Side chain choices in a minibinder for a DUF427 protein

The target was a DUF427 domain-containing protein from Hyphomicrobiales.

Target sequence: MFQEIINPDNSEHKASISSLDKTVTVASDGIELARSDNAIIVSEQSSRGAYPPVIYIPLDDVSSRLTPVEDKTTYCPLKGDASYFTFNGREVAWSYDRPLEGSQILKNYTAFYADRATITEG

Starting minibinder sequence: SKREREEEIHRRVLEDLKGFKTKNEVQELIDFYFQGRGSISGDSVRSIFEFAKKNFSREAFRAIIDNVARFGSGADNAEEIAAIAEEFRRQ

The two are predicted to dock like this:
């Protein structure tokens, strides 16, 4: 699968999205937080160049051990509104529960902070 | 080291800001550093806010402050980011 999403207010701000044909496992403190064969990789860029790719995982493949952060929503002009999750009192993940119309492919996809969890491919 | 990575990130933020013309470009930067790499230094936060104050409407400037404060609430330096955000809200 391949799709491009574009910031409606800045066409130089966009991302390409493709399927990651590997099993992705996410762990923190020795506990598995996610495991998926349906991960996607989001390669975002702006007028300044490409940013490091981010792996997103369907929320259905994410452990119920994560706790939603009450009262935290952030806005991205490319991707829309994100909500956040903690594990053991530390914020470890975000998910786009209200993506922009042009970015609906991201709905309920969850990404983990690479410095707060171990993300393994394969 | 962590300090070396933070200094490199700050340098890149300063370089990126030199070319930015719009609120959306600054929001793109905020999104990248908070979601993509997990942390951003207080010096970088100050640089973003100083740029936004100088270059954008009061409404856009306030929106940037609020967005950074929300993104930053989960960071290791969340108290520092919140203090900087409050300082700039009074301006």
């Amino acid at each position: 699968m391949f799709q491009e999403i574009i910031n409606p207010d800045n066409s130089e701000h966009k991302a390409s999205i493709s399927s990651l044909d590997k099993t992705v496992t996410v762990a923190s403190d020795g506990i598995e937080l996610a495991r998926s064969d349906n991960a996607i990789i989001v390669s975002e860029q702006s007028s300044r160049g490409a940013y490091p790719p981010v792996i997103y995982i369907p929320l259905d493949d994410v452990s119920s051990r994560l706790t939603p952060v009450e009262d935290k929503t952030t806005y991205c002009p490319l991707k829309g509104d994100a909500s956040y999750f903690t594990f053991n009192g530390r914020e470890v993940a975000w998910s786009y529960d209200r993506p922009l119309e042009g970015s609906q492919i991201l709905k309920n996809y969850t990404a983990f902070y690479a410095d707060r969890a171990t993300i393994t491919e394969g | 080291s962590k300090r070396e990575r933070e200094e490199e990130i700050h340098r890149r933020v300063l370089e990126d800001l030199k070319g930015f013309k719009t609120k959306n470009e600054v929001q793109e930067l905020i999104d990248f550093y908070f979601q993509g790499r997990g942390s951003i230094s207080g010096d970088s936060v100050r640089s973003i806010f100083e740029f936004a104050k100088k270059n954008f409407s009061r409404e856009a400037f306030r929106a940037i402050i609020d967005n950074v404060a929300r993104f930053g609430s989960g960071a290791d330096n969340a108290e520092e980011i919140a203090a900087i955000a409050e300082e700039f809200r009074r301006q």

All structures and binding outcomes described here were computed, and none was measured in an experiment.

The first candidate, F71G in the binder's fourth helix, was a poorer predicted binder than the start, which remained the parent sequence, the best design so far. Phe71 had rested against target Thr74 and made a backbone hydrogen bond to target Lys72. With glycine, the binder could not be placed reliably. Losing the ring and loosening the helix may both have contributed.

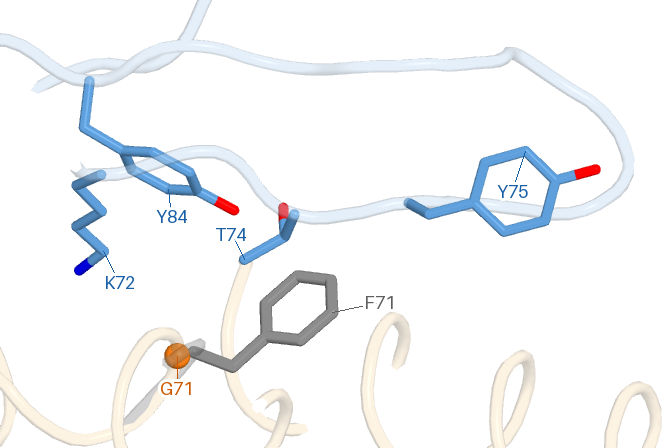
F71G beside target Lys72 and Thr74, with the old side chain in gray, the new one in orange and target residues in blue. Dashes in these pictures mark polar contacts in a single prediction; some don't hold up in repeat predictions, and the text doesn't count them.

F71W put a larger ring at the same position and was predicted to impair binding. The contacts with target Lys72 and Thr74 again gave way to an uncertain binding mode. Tryptophan may have been too bulky for the space phenylalanine occupied.

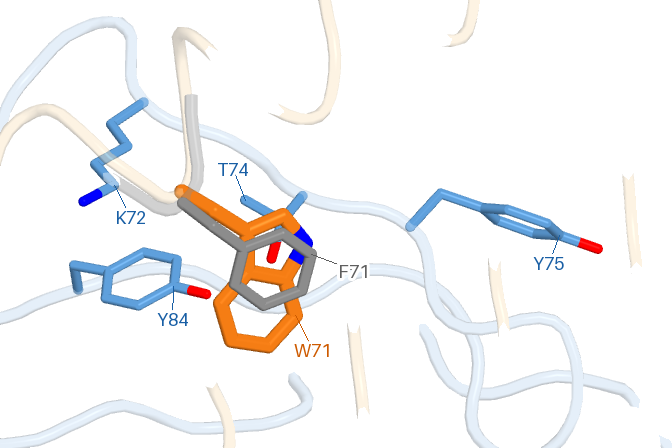
F71W with target Lys72, Thr74, Tyr75 and Tyr84.

With F34I, in the binder's second helix, the modelled interface deteriorated sharply. Phe34 had only grazed target Tyr113, yet the isoleucine variant had no dependable placement. So marginal a contact did not explain the loss, and the ring may instead have supported the binder's own fold.

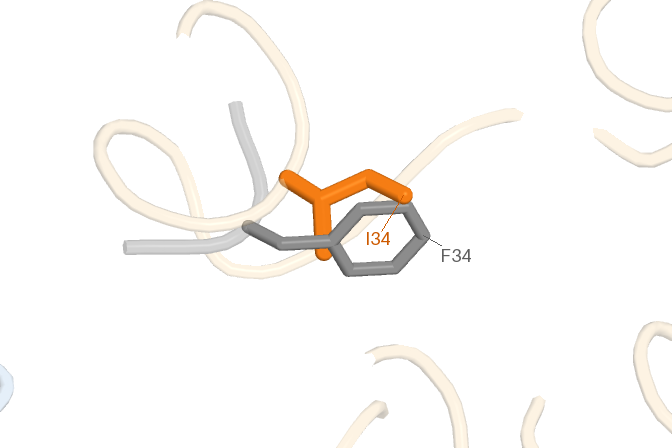
F34I, with no target residue near enough to be drawn.

Next door, Q35F was predicted to destabilize the complex. Binder Gln35 had hydrogen bonded to target Tyr84, Trp94 and Tyr96 while lying against the tryptophan. A phenylalanine side chain cannot make those bonds, which may be why no trustworthy arrangement emerged despite the aromatic surroundings.

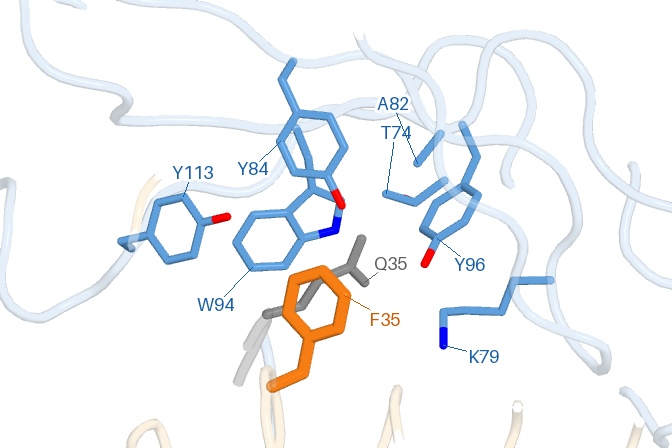
Q35F among target Lys79, Tyr84, Trp94 and Tyr96.

Q27F, also in the second helix, was predicted to improve binding greatly. Binder Gln27 had leaned on target Pro77, and phenylalanine kept that contact while adding target Tyr75. Proline and tyrosine rings both pair well with aromatic side chains, so the gain probably came from burying more nonpolar surface. This candidate became the parent sequence.

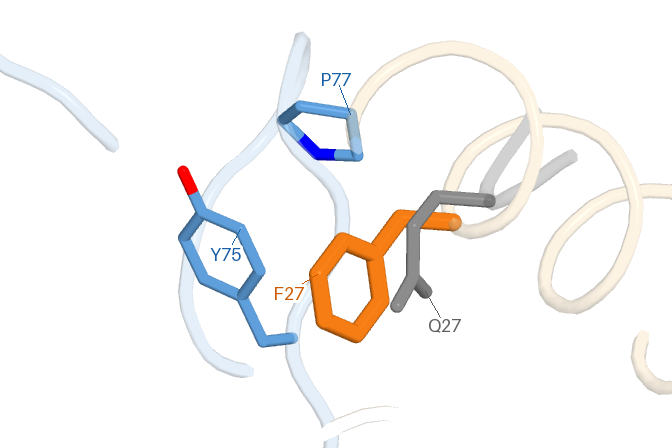
Q27F beside target Tyr75 and Pro77.

Further along that helix, F32I was inferior by the score. Binder Phe32 had covered target Tyr51 and Pro52, whereas isoleucine touched target Tyr51 and Glu44. Binder Asn67 also lost its hydrogen bond to the backbone of target Tyr75, suggesting that a branched side chain seated the binder less well than a flat ring.

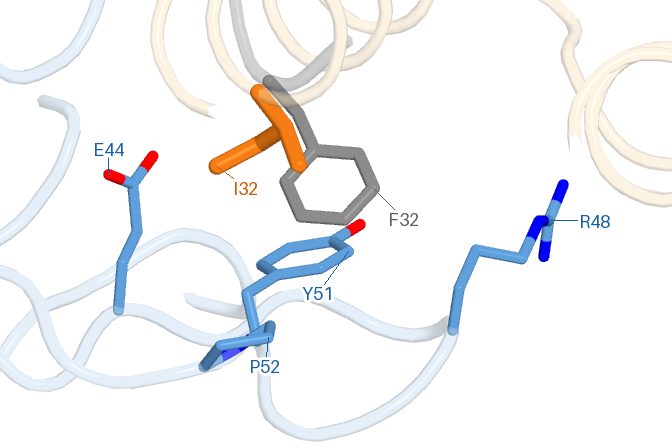
F32I with target Glu44, Arg48, Tyr51 and Pro52.

S73W, in the fourth helix, gave a much poorer predicted binder. Binder Ser73 had hydrogen bonded to target Lys72, but tryptophan found no lasting partner. Contacts shifted elsewhere, with some gained and the bond from binder Gln35 to target Trp94 among those lost. The position seemed better suited to a small polar group.

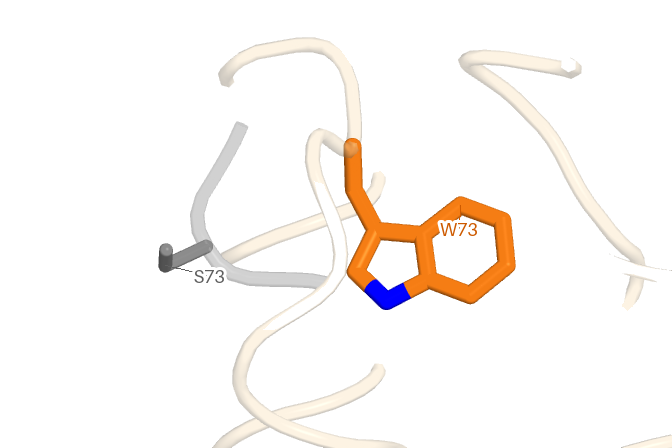
S73W, with the old binder laid onto the new pose and no target residue close enough to show.

In the first helix, D16Y was predicted to destabilize the complex severely. Binder Asp16 had formed a salt bridge with target Arg48. Tyrosine still lay against the arginine but offered no negative charge, a likely cause of the decline. Hydrogen bonds from binder Asn24 and Asn67 to target Asn7 and Tyr75, respectively, also disappeared.

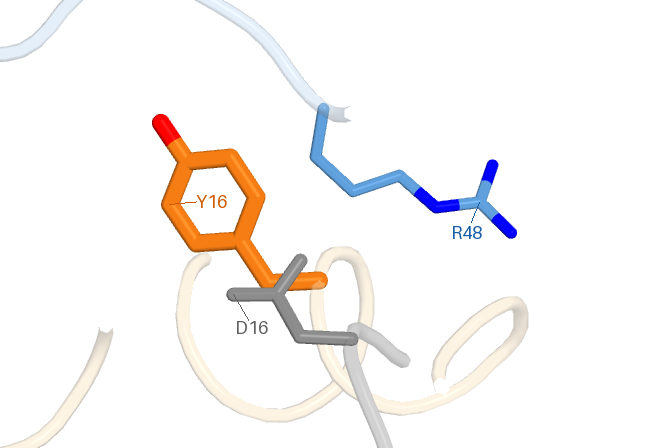
D16Y next to target Arg48.

Q35E, back in the second helix, made the modelled interface deteriorate. Glutamate traded the hydrogen bonds to target Tyr84, Trp94 and Tyr96 for contact with target Tyr51 and a salt bridge to target Lys79. It also sat close to target Glu44, and repulsion between the acids, together with the lost bonds, may have outweighed the new attraction.

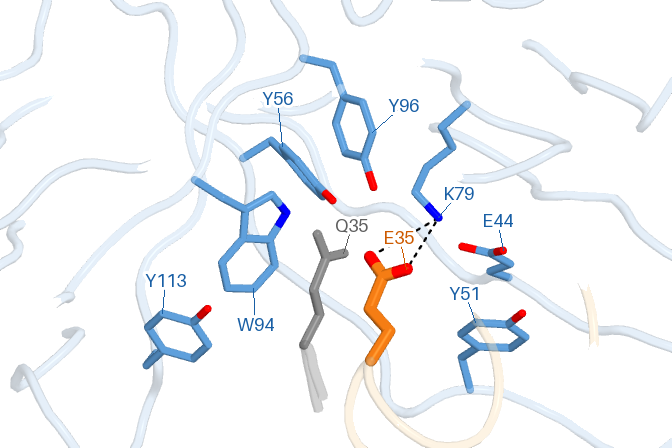
Q35E among target Glu44, Tyr51, Lys79, Trp94 and Tyr96.

The F32A candidate was far inferior by the score. Alanine still touched target Tyr51 but no longer reached target Pro52, and binder Asn24 and Asn67 both lost hydrogen bonds. Since isoleucine had cost less, this second-helix position appeared to need bulk, ideally a broad ring.

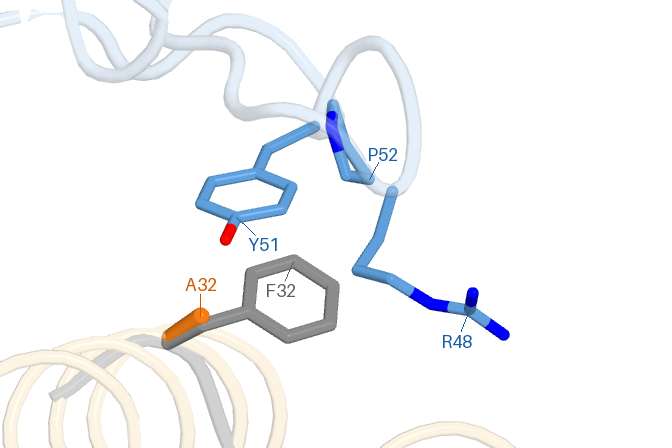
F32A with target Arg48, Tyr51 and Pro52.

F71N placed a polar residue in the fourth helix and was predicted to impair binding badly. Asparagine stayed against target Thr74, but the backbone bond to target Lys72 vanished, as did the bonds from binder Gln35 to target Tyr84 and Trp94. The phenylalanine ring may have helped align these neighboring contacts.

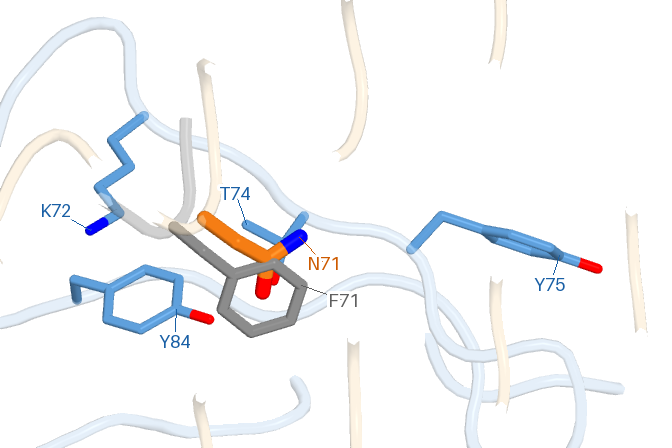
F71N near target Lys72, Thr74 and Tyr84.

F71L, a nonpolar alternative, was also a far poorer predicted binder. Leucine likewise kept target Thr74 and lost target Lys72, while the salt bridge between binder Asp16 and target Arg48 broke. Taken with glycine, tryptophan and asparagine, this suggested that phenylalanine's size and shape mattered beyond its hydrophobicity.

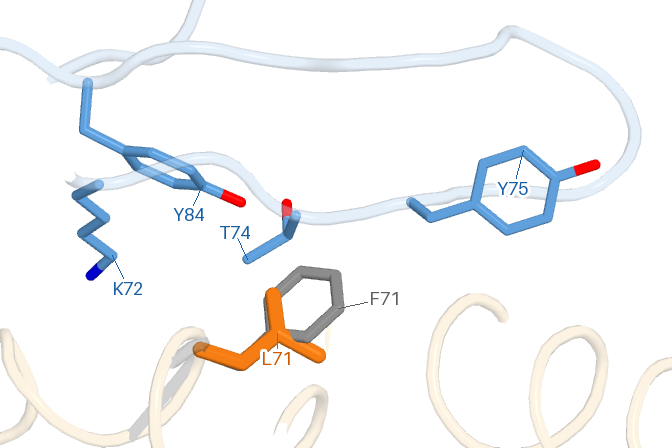
F71L near target Lys72, Thr74 and Tyr75.

With G36T in the second helix, the modelled interface improved. Binder Gly36 had made no consistent contact, whereas threonine nestled against target Tyr51 and Pro52, plausibly filling a gap. Binder Leu29 also reached target Arg48, and binder Asp31 gained a hydrogen bond to target Tyr51. Binder Asn24 switched its hydrogen bond from target Asn7 to Asp9 and left target Pro77. The substitution joined Q27F in the parent sequence.

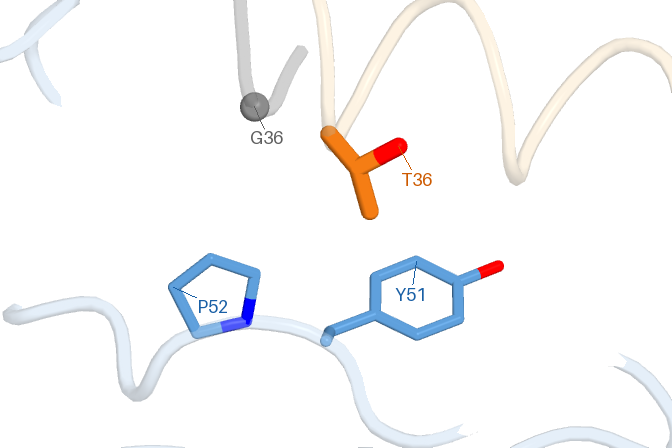
G36T beside target Tyr51 and Pro52.

R70A, in the fourth helix, was predicted to stabilize the complex. Binder Arg70 had bonded to target Lys72 through its backbone, which alanine did too, and binder Asn24 regained its contact with target Pro77. Those contacts explained little, though removing a flexible positive side chain near a lysine may have helped. R70A was carried forward.

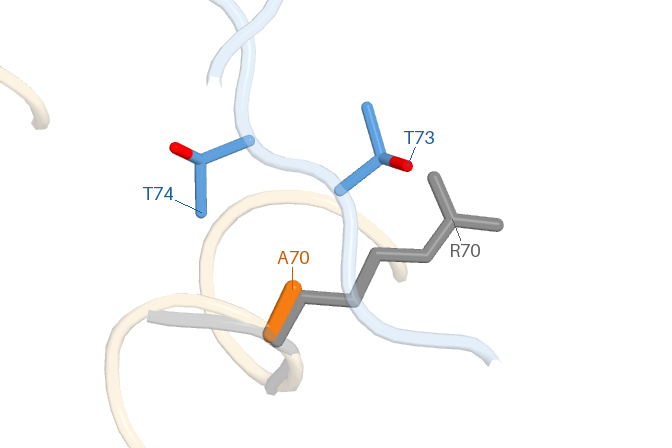
R70A with target Thr73 and Thr74.

D16E lengthened the acid in the first helix and left predicted binding essentially unchanged. Glutamate preserved the salt bridge with target Arg48 and added some packing against it. Set beside the tyrosine result, this implied that charge mattered more than reach. The parent sequence kept Asp16.

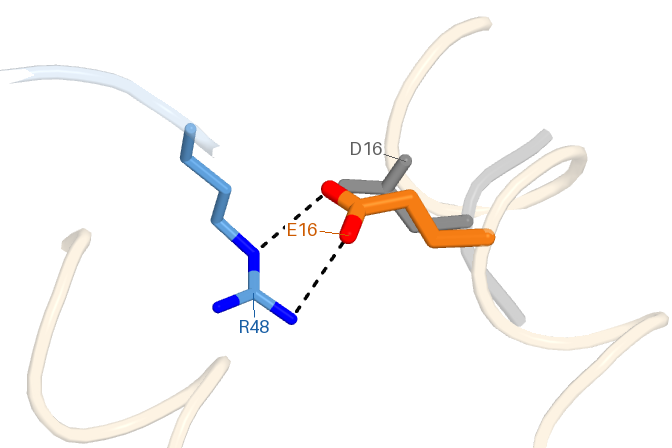
D16E next to target Arg48.

The G74V candidate, altered in the fourth helix, was about level with the parent sequence by the score. Binder Gly74 had made a backbone hydrogen bond to target Arg116, while valine rested on target Glu91 instead. The exchange seemed to be an even one, and glycine was retained.

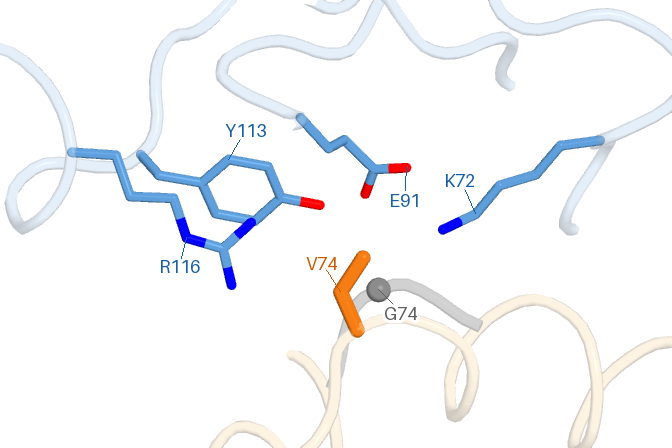
G74V among target Lys72, Glu91, Tyr113 and Arg116.

E25Y, in the second helix, was predicted to impair binding. Binder Glu25 had no regular partner on the target, and tyrosine merely brushed target Arg48. Binder Asn24 and Glu28 actually gained contacts, so the interface offered no clear reason for the decline.

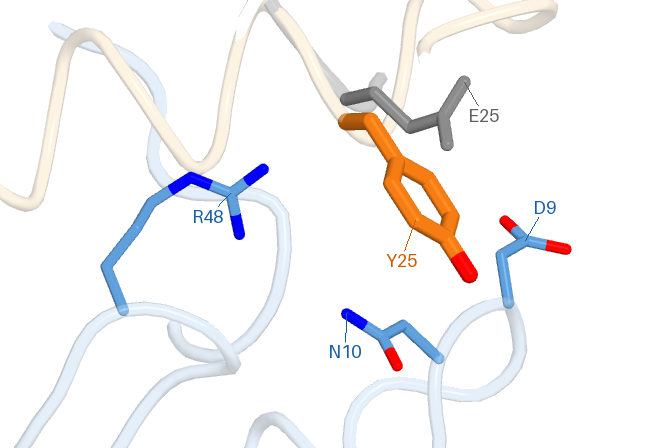
E25Y with target Asp9, Asn10 and Arg48.

The neighboring substitution N24R was inferior by the score. Binder Asn24 had hydrogen bonded to target Asp9 and touched target Pro77. Arginine lay against the aspartate and formed a salt bridge with it, but lost the proline. The charge pair may not have repaid that loss and the cost of ordering a long side chain.

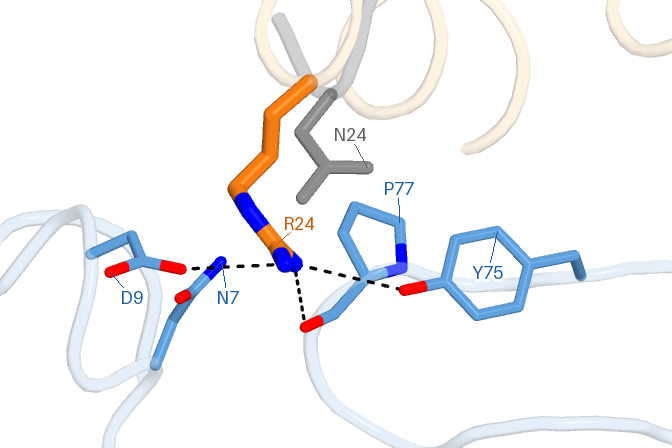
N24R with target Asn7, Asp9, Tyr75 and Pro77.

The best design overall combined Q27F, G36T and R70A. It was a far better predicted binder than the start, and its interface was modelled with confidence.

Final sequence: SKREREEEIHRRVLEDLKGFKTKNEVFELIDFYFQTRGSISGDSVRSIFEFAKKNFSREAFRAIIDNVAAFGSGADNAEEIAAIAEEFRRQ

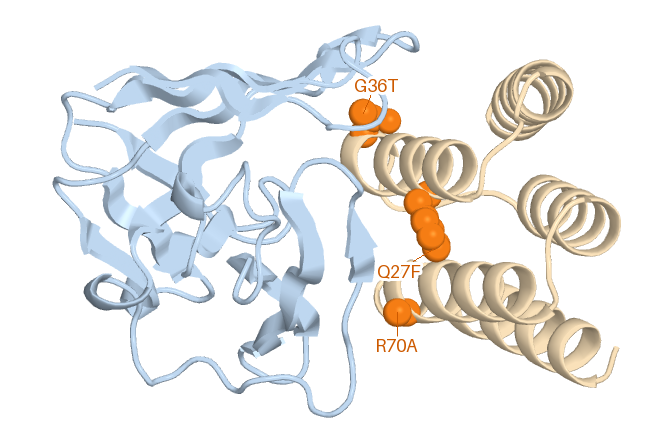
The final complex, with the target in pale blue, the binder in pale orange and side chains that differ from the start as orange spheres.

For this target, the predictions favored close packing along the binder's second helix: an aromatic Phe27 on target Tyr75 and Pro77, a broad Phe32 over target Arg48, Gly49 and Tyr51, and a compact Thr36 against target Tyr51 and Pro52. In the fourth helix they favored Phe71 on target Thr74, a small polar Ser73 bonded to target Lys72, and alanine over arginine at position 70. Binder position 74 accepted glycine or valine.

Among the other polar positions, the predictions favored an acid of either length at binder position 16, facing target Arg48, and neutral amides at binder positions 24 and 35. Gln35 was tested only in earlier parent sequences, however, and in the final model it lay against target Tyr51 without its original hydrogen bonds. Binder Glu28, Asp31 and Asn67 supplied further polar contacts but were never varied. The changes to avoid in the binder were replacing Phe32, Phe34 or Phe71, putting large rings at positions 16, 25, 35 or 73, and gaining a salt bridge at the expense of existing contacts, particularly with an added acid near target Glu44.